Mutating a minibinder against a YdhG-like domain-containing protein

The target was a YdhG-like domain-containing protein: MTSNAKTPQDYIDQLPEERKEAVNKLRNVILAQLPKGFSEGIGYGMLGYVVPHTIYPSGYHCDPKQPLPFMALASQKNSINFYHMGIYANKDIYDWFVNEFPKHSKKKLDMGKSCIRFKKPEDIPFQLIGELVAKISVEDWIATYEQNLKR

The starting design was a 90-residue minibinder: MSEKEKRIKLGQKFFKILLEVIKELGLDNDKIWLVAMFFILFGGKITPDMTLSDLLEKFKEFKEEFKDDLDKETGEKIYEALKKKVEEEQ

The two are predicted to dock like this:
């Protein structure tokens, strides 16, 4: 049911009460640091951060009606998940984030190959996430995407 | 049709099948994001001479590589349902 949200605010409003504060705070950090050109919306039932069709008309090649995705934020059953495609496409950014994480949190980094997971909302390193969000310009993401598509 | 167009149409066809499978299995939509990321990061591994069966084998590799993100049981359910759909497309 909650995966059918039409707007970011609807998504937040449908969350369990205990998740609303942390997800909304993380959303606000993302919006404050999101480089020029990216847009917020709902993508695949999650908070999505994308390159709009006005900037990249081709969109996502497998589903062109969707704009090119870059980041997403979702409240899952057991964790808040933050998805940042740039970190998995760029070893320097990946290494930077892993090395910085212990400076911002006493907890062990819970990071898969596709997302960063926060089981306890109080453990979210909001400042570090903001720094990560700011790392890749819309132009750099488009270039990375097209390079991967050519390979 | 150009090689780029063939590659894109193949990816689109497989992605539509995947959307159907995720819906039929009642899975959360974040599984769609995971697969979208796969096609973004590994899109260069799709060649214009590939078939749906070739993409199914790429998904088999993907589910093992991402088993921590896409738990083992869920990955196997998606794979088996995809396999059935791909066989029906022949």
């Amino acid at each position: 049911m909650t995966s059918n949200a039409k707007t970011p605010q609807d998504y937040i409003d449908q969350l369990p009460e205990e998740r609303k504060e942390a997800v909304n705070k993380l959303r606000n950090v993302i919006l404050a640091q999101l480089p020029k050109g990216f847009s917020e919306g709902i993508g695949y039932g999650m908070l999505g951060y994308v390159v709009p069709h006005t900037i990249y008309p081709s969109g996502y090649h497998c589903d062109p009606k969707q704009p090119l995705p870059f980041m997403a934020l979702a409240s899952q059953k057991n964790s808040i998940n933050f998805y940042h495609m740039g970190i998995y496409a760029n070893k320097d950014i990946y290494d930077w984030f892993v090395n910085e994480f212990p400076k911002h949190s006493k907890k062990k980094l819970d990071m898969g190959k596709s997302c960063i997971r926060f089981k306890k909302p109080e453990d979210i390193p909001f400042q570090l996430i903001g720094e990560l969000v700011a790392k890749i310009s819309v132009e750099d993401w488009i270039a990375t995407y097209e390079q991967n598509l050519k390979r | 049709m150009s090689e780029k167009e063939k590659r894109i149409k193949l990816g689109q066809k497989f992605f539509k099948i995947l959307l159907e499978v995720i819906k039929e299995l009642g899975l959360d939509n974040d599984k769609i994001w995971l697969v979208a990321m796969f096609f973004i990061l590994f899109g260069g591994k799709i060649t214009p001479d590939m078939t749906l069966s070739d993409l199914l084998e790429k998904f088999k590799e993907f589910k093992e590589e991402f088993k921590d993100d896409l738990d083992k049981e869920t990955g196997e359910k998606i794979y088996e349902a995809l396999k059935k759909k791909v066989e029906e497309e022949q």

The site centered on a largely nonpolar patch formed by target M46, P69, F70, M71, A72, Y83 and M85, across which the binder laid helix 2. Binder helix 1 met the target loop around Y60 and C62, and helix 3 met the target loop around K113 and S114. Every structure and binding outcome described here was computed, not measured. Below, residues belong to the binder unless identified as the target's.

Trial 1. I8V, D30S and F39Y were made together. I8 had grazed target H61, D30 had hydrogen-bonded to target Q76, and F39 had rested on target C62. Predicted binding deteriorated sharply, and the starting design was kept. V8 and Y39 made much the same contacts as before, but S30 lost the bond to target Q76, and D69 lost its bonds to target S114. Serine may be too short to replace aspartate here, although its effect was not isolated.

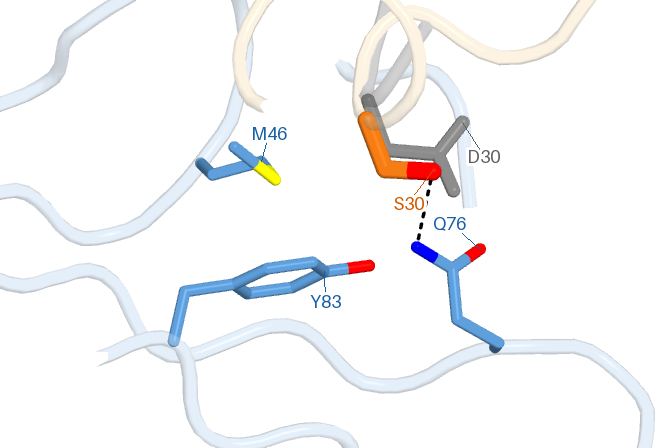
D30S beside target M46, Q76 and Y83, with the old side chain gray, the new one orange and target residues blue. Dashes in these pictures mark polar contacts in a single prediction; the text goes by what most predictions agree on, which may be fewer bonds.

Trial 2. I32W enlarged a residue lying against target Y44, and F66S removed a ring lying against target K113 and S114. Relative to the best design so far, the pair was predicted to disfavor complex formation. W32 reached target M46 as well as Y44, but W33 lost target M46 and F70, and S66 only brushed target K113. Crowding at position 32 or lost packing at 66 could be responsible.

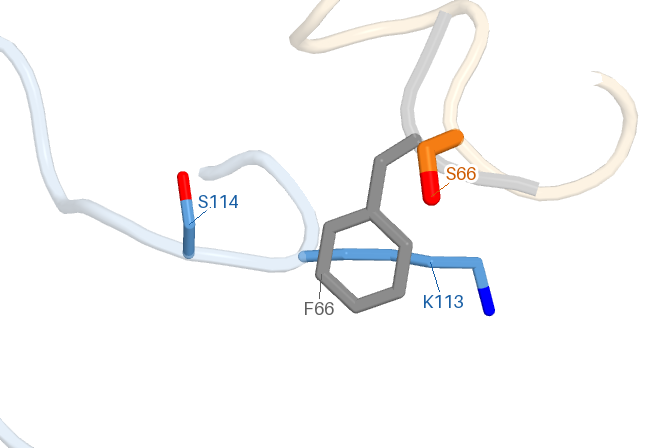
F66S beside target K113 and S114.

Trial 3. R7S replaced an arginine hydrogen-bonded to the backbone of target L149, while F39W enlarged the ring on target C62. The modelled interface was worse than that of the best design so far. Neither new residue kept a steady contact, suggesting that serine lacked the reach and tryptophan fitted poorly.

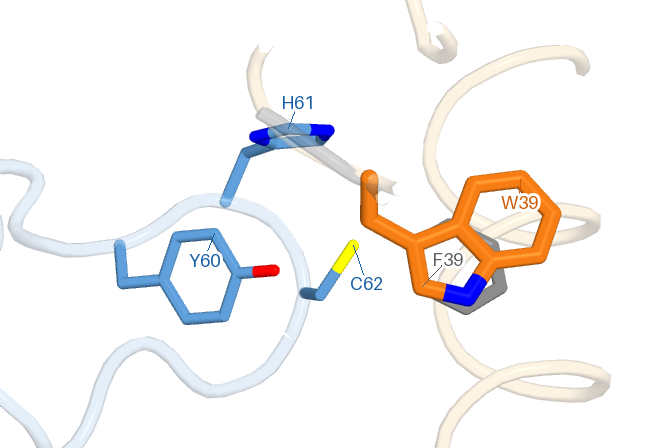
F39W beside target Y60, H61 and C62.

Trial 4. F15M, D30N and A36Q were combined. F15 had spanned target Y44, Y60, C62 and D63, D30 had bonded to target Q76, and A36 had met target Y60 through packing and a backbone hydrogen bond. I'd call this set a predicted loser for binding. Q36 touched target Y44, Y60 and P69 but lacked the backbone bond, M15 kept only target Y60 and C62, and N30 made no hydrogen bond. The losses plausibly outweighed the added packing.

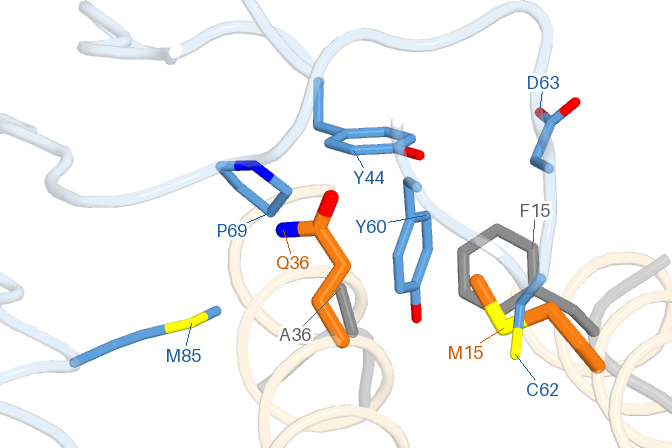
F15M and A36Q among target Y44, Y60, C62, D63 and P69.

Trial 5. F15L, L34S and D69Y altered three helices. F15 had covered target Y44 and the Y60 loop, L34 had grazed target S114, and D69 had hydrogen-bonded to target K113 and S114. Computed binding deteriorated greatly. The binder could not be placed reliably, so no contacts explain the result, though tyrosine would be a poor mimic of aspartate's compact, charged group.

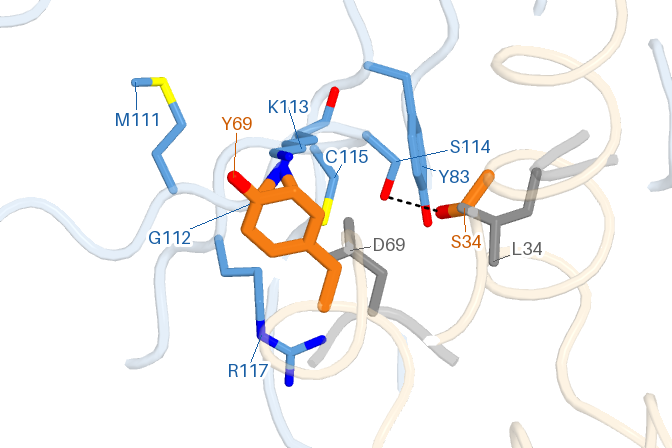
D69Y and L34S near target Y83, G112, K113, S114 and C115.

Trial 6. L41S alone changed a leucine that had leaned on target A89. In the prediction, it strongly disfavored complex formation, leaving the starting design in place. S41 gained a hydrogen bond to target Y88, but I40 came away from target Y60 and P69, and R7 lost its bond to target L149. Leucine probably helped seat this end of helix 2 in a way that a new polar contact could not replace.

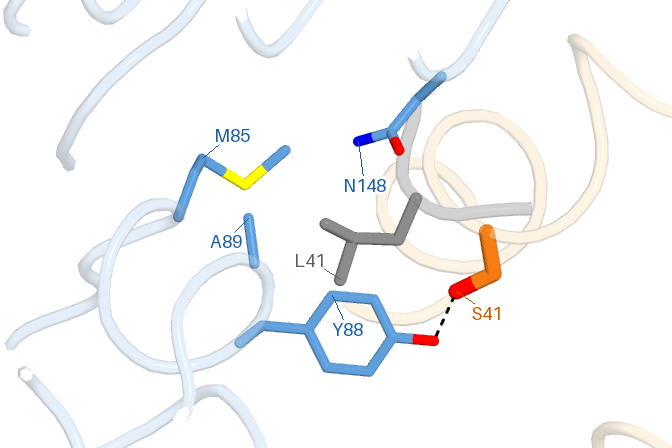
L41S beside target M85, Y88, A89 and N148.

Trial 7. A36Q and M37Q changed neighbors in helix 2, where A36 had met target Y60 and M37 had lain against target M85 and S114. The predicted interface was better, and both mutations were carried forward. Q36 kept the backbone bond to target Y60 and added packing on target Y44, while Q37 hydrogen-bonded to the backbone of target K113. Glutamine may suit the rim of the patch because its stem can pack while its tip stays polar. A36Q had also been in the losing set of trial 4, a reminder that a group's outcome is no verdict on each member.

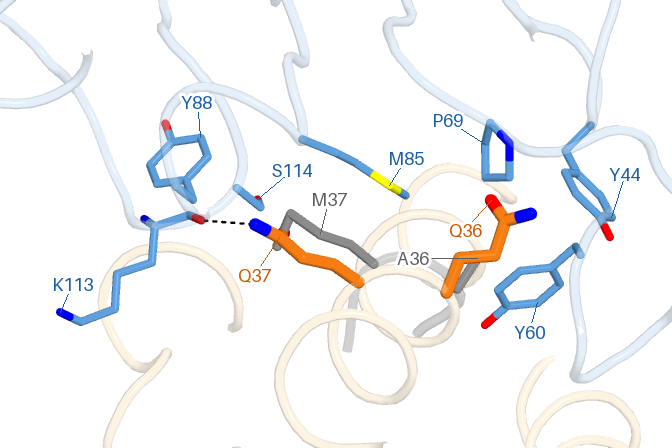
A36Q and M37Q among target Y44, Y60, M85, K113 and S114.

Trial 8. W33F reduced the central aromatic residue, which had covered target F70, M71, A72, Y83 and M85. I'd call it a predicted winner for binding, and it joined the best design so far. F33 kept all those partners and added target M46. Nearby, D28 and D30 settled against target Q76, although Q37 lost its bond to target K113. As the only mutation, W33F earned the credit, perhaps because the smaller ring let the helix sit more snugly.

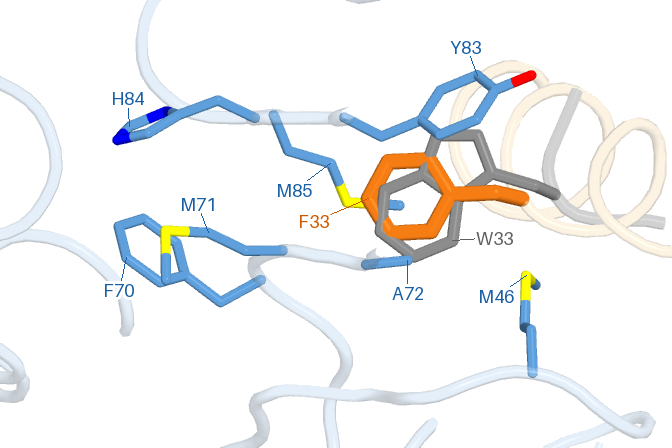
W33F against target M46, F70, M71, A72, Y83 and M85.

Trial 9. L27N changed a loop residue that had made no lasting contact with the target. Modelled binding deteriorated markedly, and the mutation was dropped. N27 merely skimmed target M1 and T2, while D30, E65 and D69 lost packing on target A74, Y88 and C115, respectively. Direct contacts do not explain this, but leucine may have supported the binder's own fold.

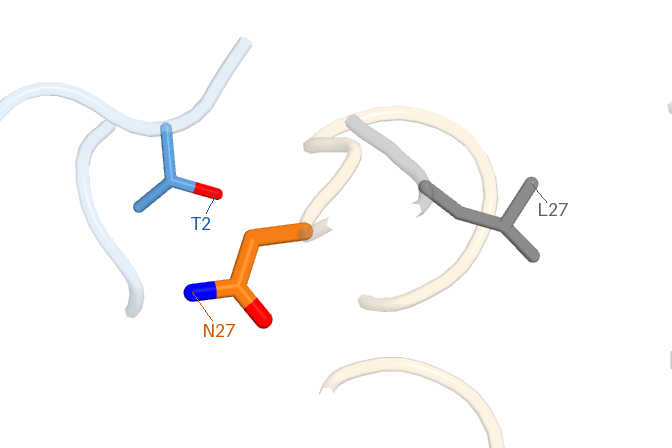
L27N near target T2, with the old binder laid onto the new pose.

Trial 10. Q37N, F66L and D68V came together. Q37 had touched target M85 and bonded to target S114, F66 had rested on target Y88 and K113, and the backbone of D68 had bonded to target R117. Relative to the best design so far, the set was computed to disfavor complex formation strongly. N37 switched its bond to the backbone of target K113, L66 lost target Y88, and V68 kept its backbone bond while touching target G112. Shorter reach at 37 and 66, or removal of a negative charge near target R117, could have contributed.

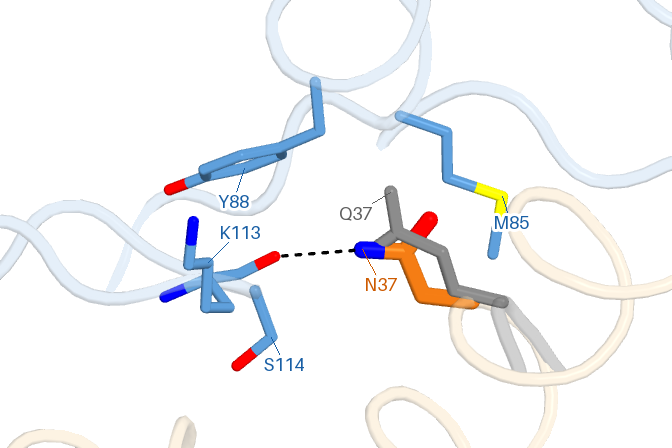
Q37N beside target M85, Y88, K113 and S114.

Trial 11. Q37E, F39R and E65G each altered charge. Q37 had bonded to target S114, F39 had lain on target C62 with its backbone bonded to target H61, and E65 had bonded to target Y88 and, through its backbone, target K113. The predicted interface was far worse than that of the best design so far. No dependable binding arrangement emerged, so the loss cannot be traced to particular contacts.

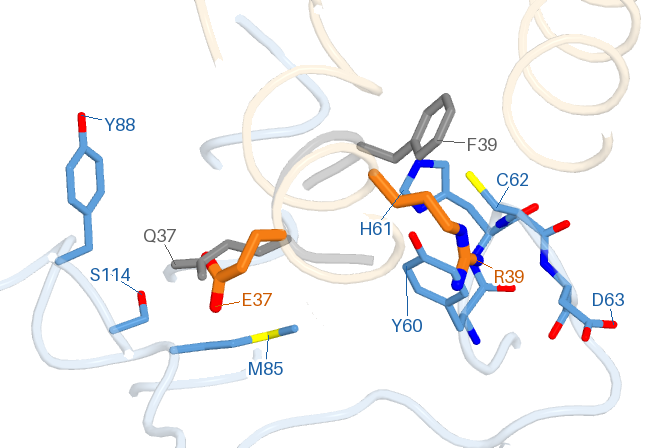
F39R and Q37E near target Y60, H61, C62, M85 and S114, with the variant laid onto the earlier design's pose.

Trial 12. D28H, F33I and Q36W were combined. D28 had touched target Q76, F33 had filled the central patch, and Q36 had lain along target Y44, Y60 and P69. I'd call the set a heavy loser for predicted binding. The binder shifted, leaving I33 against target Y44, W36 without a steady partner and the backbone of H28 bonded to target T2. Losing the flat central ring while adding bulk one turn away may have unseated helix 2.

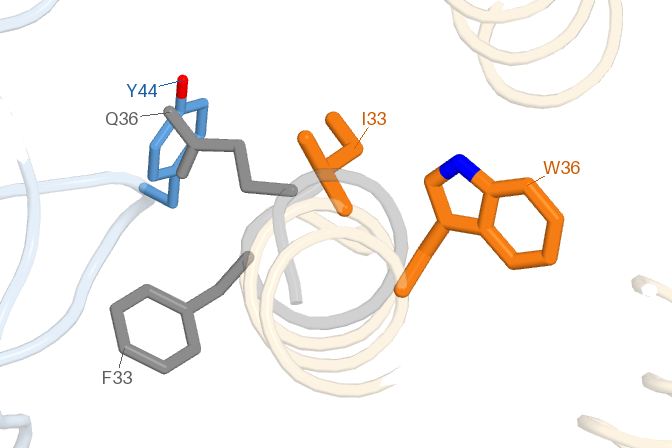
F33I and Q36W near target Y44, with the old binder laid onto the new pose.

Trial 13. F15I and D69N changed opposite flanks. F15 had rested on target Y44, Y60 and C62, and D69 had hydrogen-bonded to the backbone of target K113, S114 and C115. Predicted binding deteriorated steeply. I15 retained only target C62, and N69 made just glancing contacts. A carboxylate can accept bonds from a run of backbone NH groups, which neutral asparagine probably did less well, though the missing ring at 15 may also have mattered.

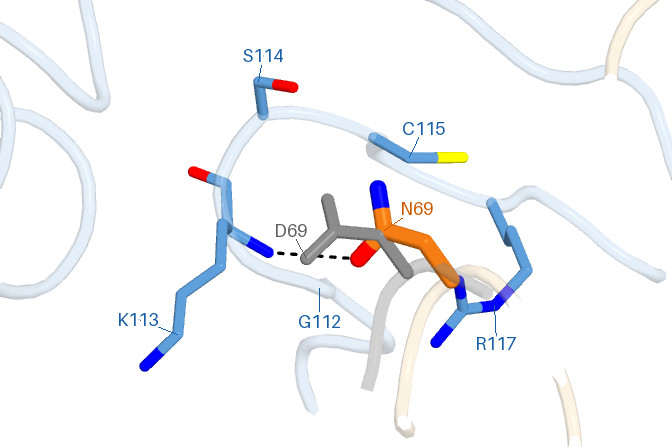
D69N beside target G112, K113, S114, C115 and R117.

Trial 14. G11S, N29P and F39G were made together. G11 had grazed target C62, N29 had bonded to the backbone of target Y44, and F39 had engaged target H61 and C62. The set was predicted to favor complex formation and became the best design so far. S11 brushed target H61 and C62, P29 rested on target M46, and G39 kept the backbone bond to target H61. F15 also gained target D63, and L19 gained target Y44. Proline may have steadied the start of helix 2, and removing the ring may have made room for the target loop, but neither effect was isolated.

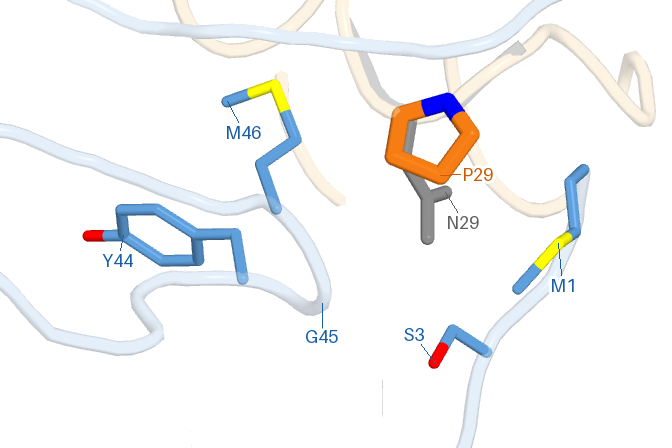
N29P near target M1, S3, Y44, G45 and M46.

Trial 15. L27N was tried in this new background, where L27 still had no steady target partner. The computed interface was worse than that of the best design so far, so leucine stayed. N27 only grazed target T2, and although P29 gained contacts, D28 lost its packing on target Q76 and D30 its bond to that residue. This again suggested an indirect, structural role for L27.

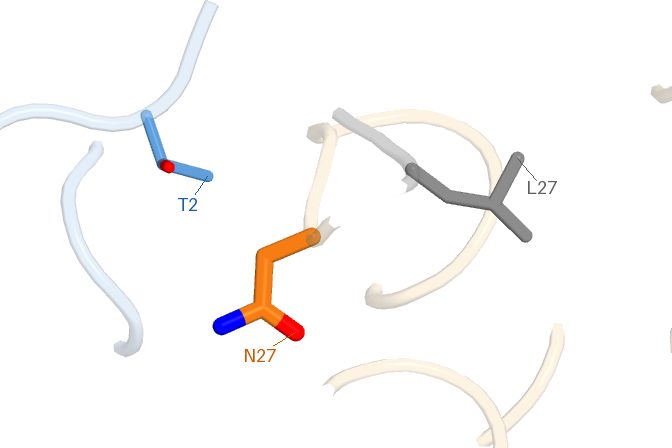
L27N near target T2.

The overall best design came from trial 14 and carried G11S, N29P, W33F, A36Q, M37Q and F39G. It was predicted to bind far better than the start, with a confidently modelled interface.

Its sequence was: MSEKEKRIKLSQKFFKILLEVIKELGLDPDKIFLVQQFGILFGGKITPDMTLSDLLEKFKEFKEEFKDDLDKETGEKIYEALKKKVEEEQ

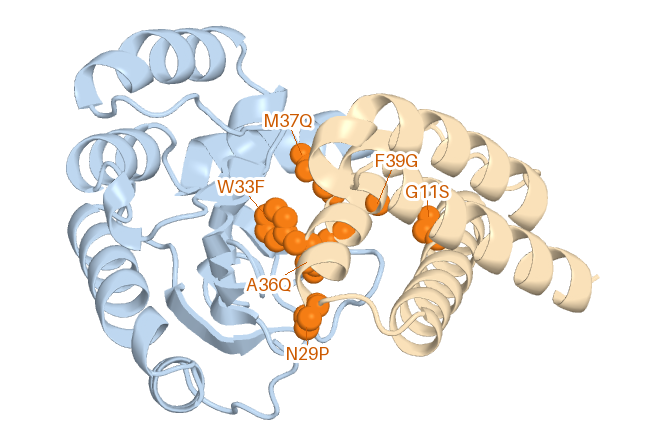
The final complex, with the target pale blue, the binder pale orange and side chains that differ from the start as orange spheres.

For this target, the predictions favored a helix with an aromatic ring at position 33 on the central patch, phenylalanine rather than tryptophan. Nonpolar I40 and L41 extended that surface toward target Y145 and Y88. The favored sets put glutamines at 36 and 37, proline at 29 and glycine at 39, where the backbone alone bonded to target H61. On the flanks, the best design kept rings at 15 and 66 against target tyrosines, R7 reaching the backbone of target L149, D30 bonding to target Q76, N81 and Y83, and D69 holding the target backbone from K113 to C115.

The predictions argued most directly against serine at 41 and asparagine at 27, even though L27 made no steady target contact. Less directly, since these came in groups, they disfavored replacing D30 or D69, removing the rings at 15, 33 or 66, and adding bulk with tryptophan at 36 or tyrosine, tryptophan or arginine at 39.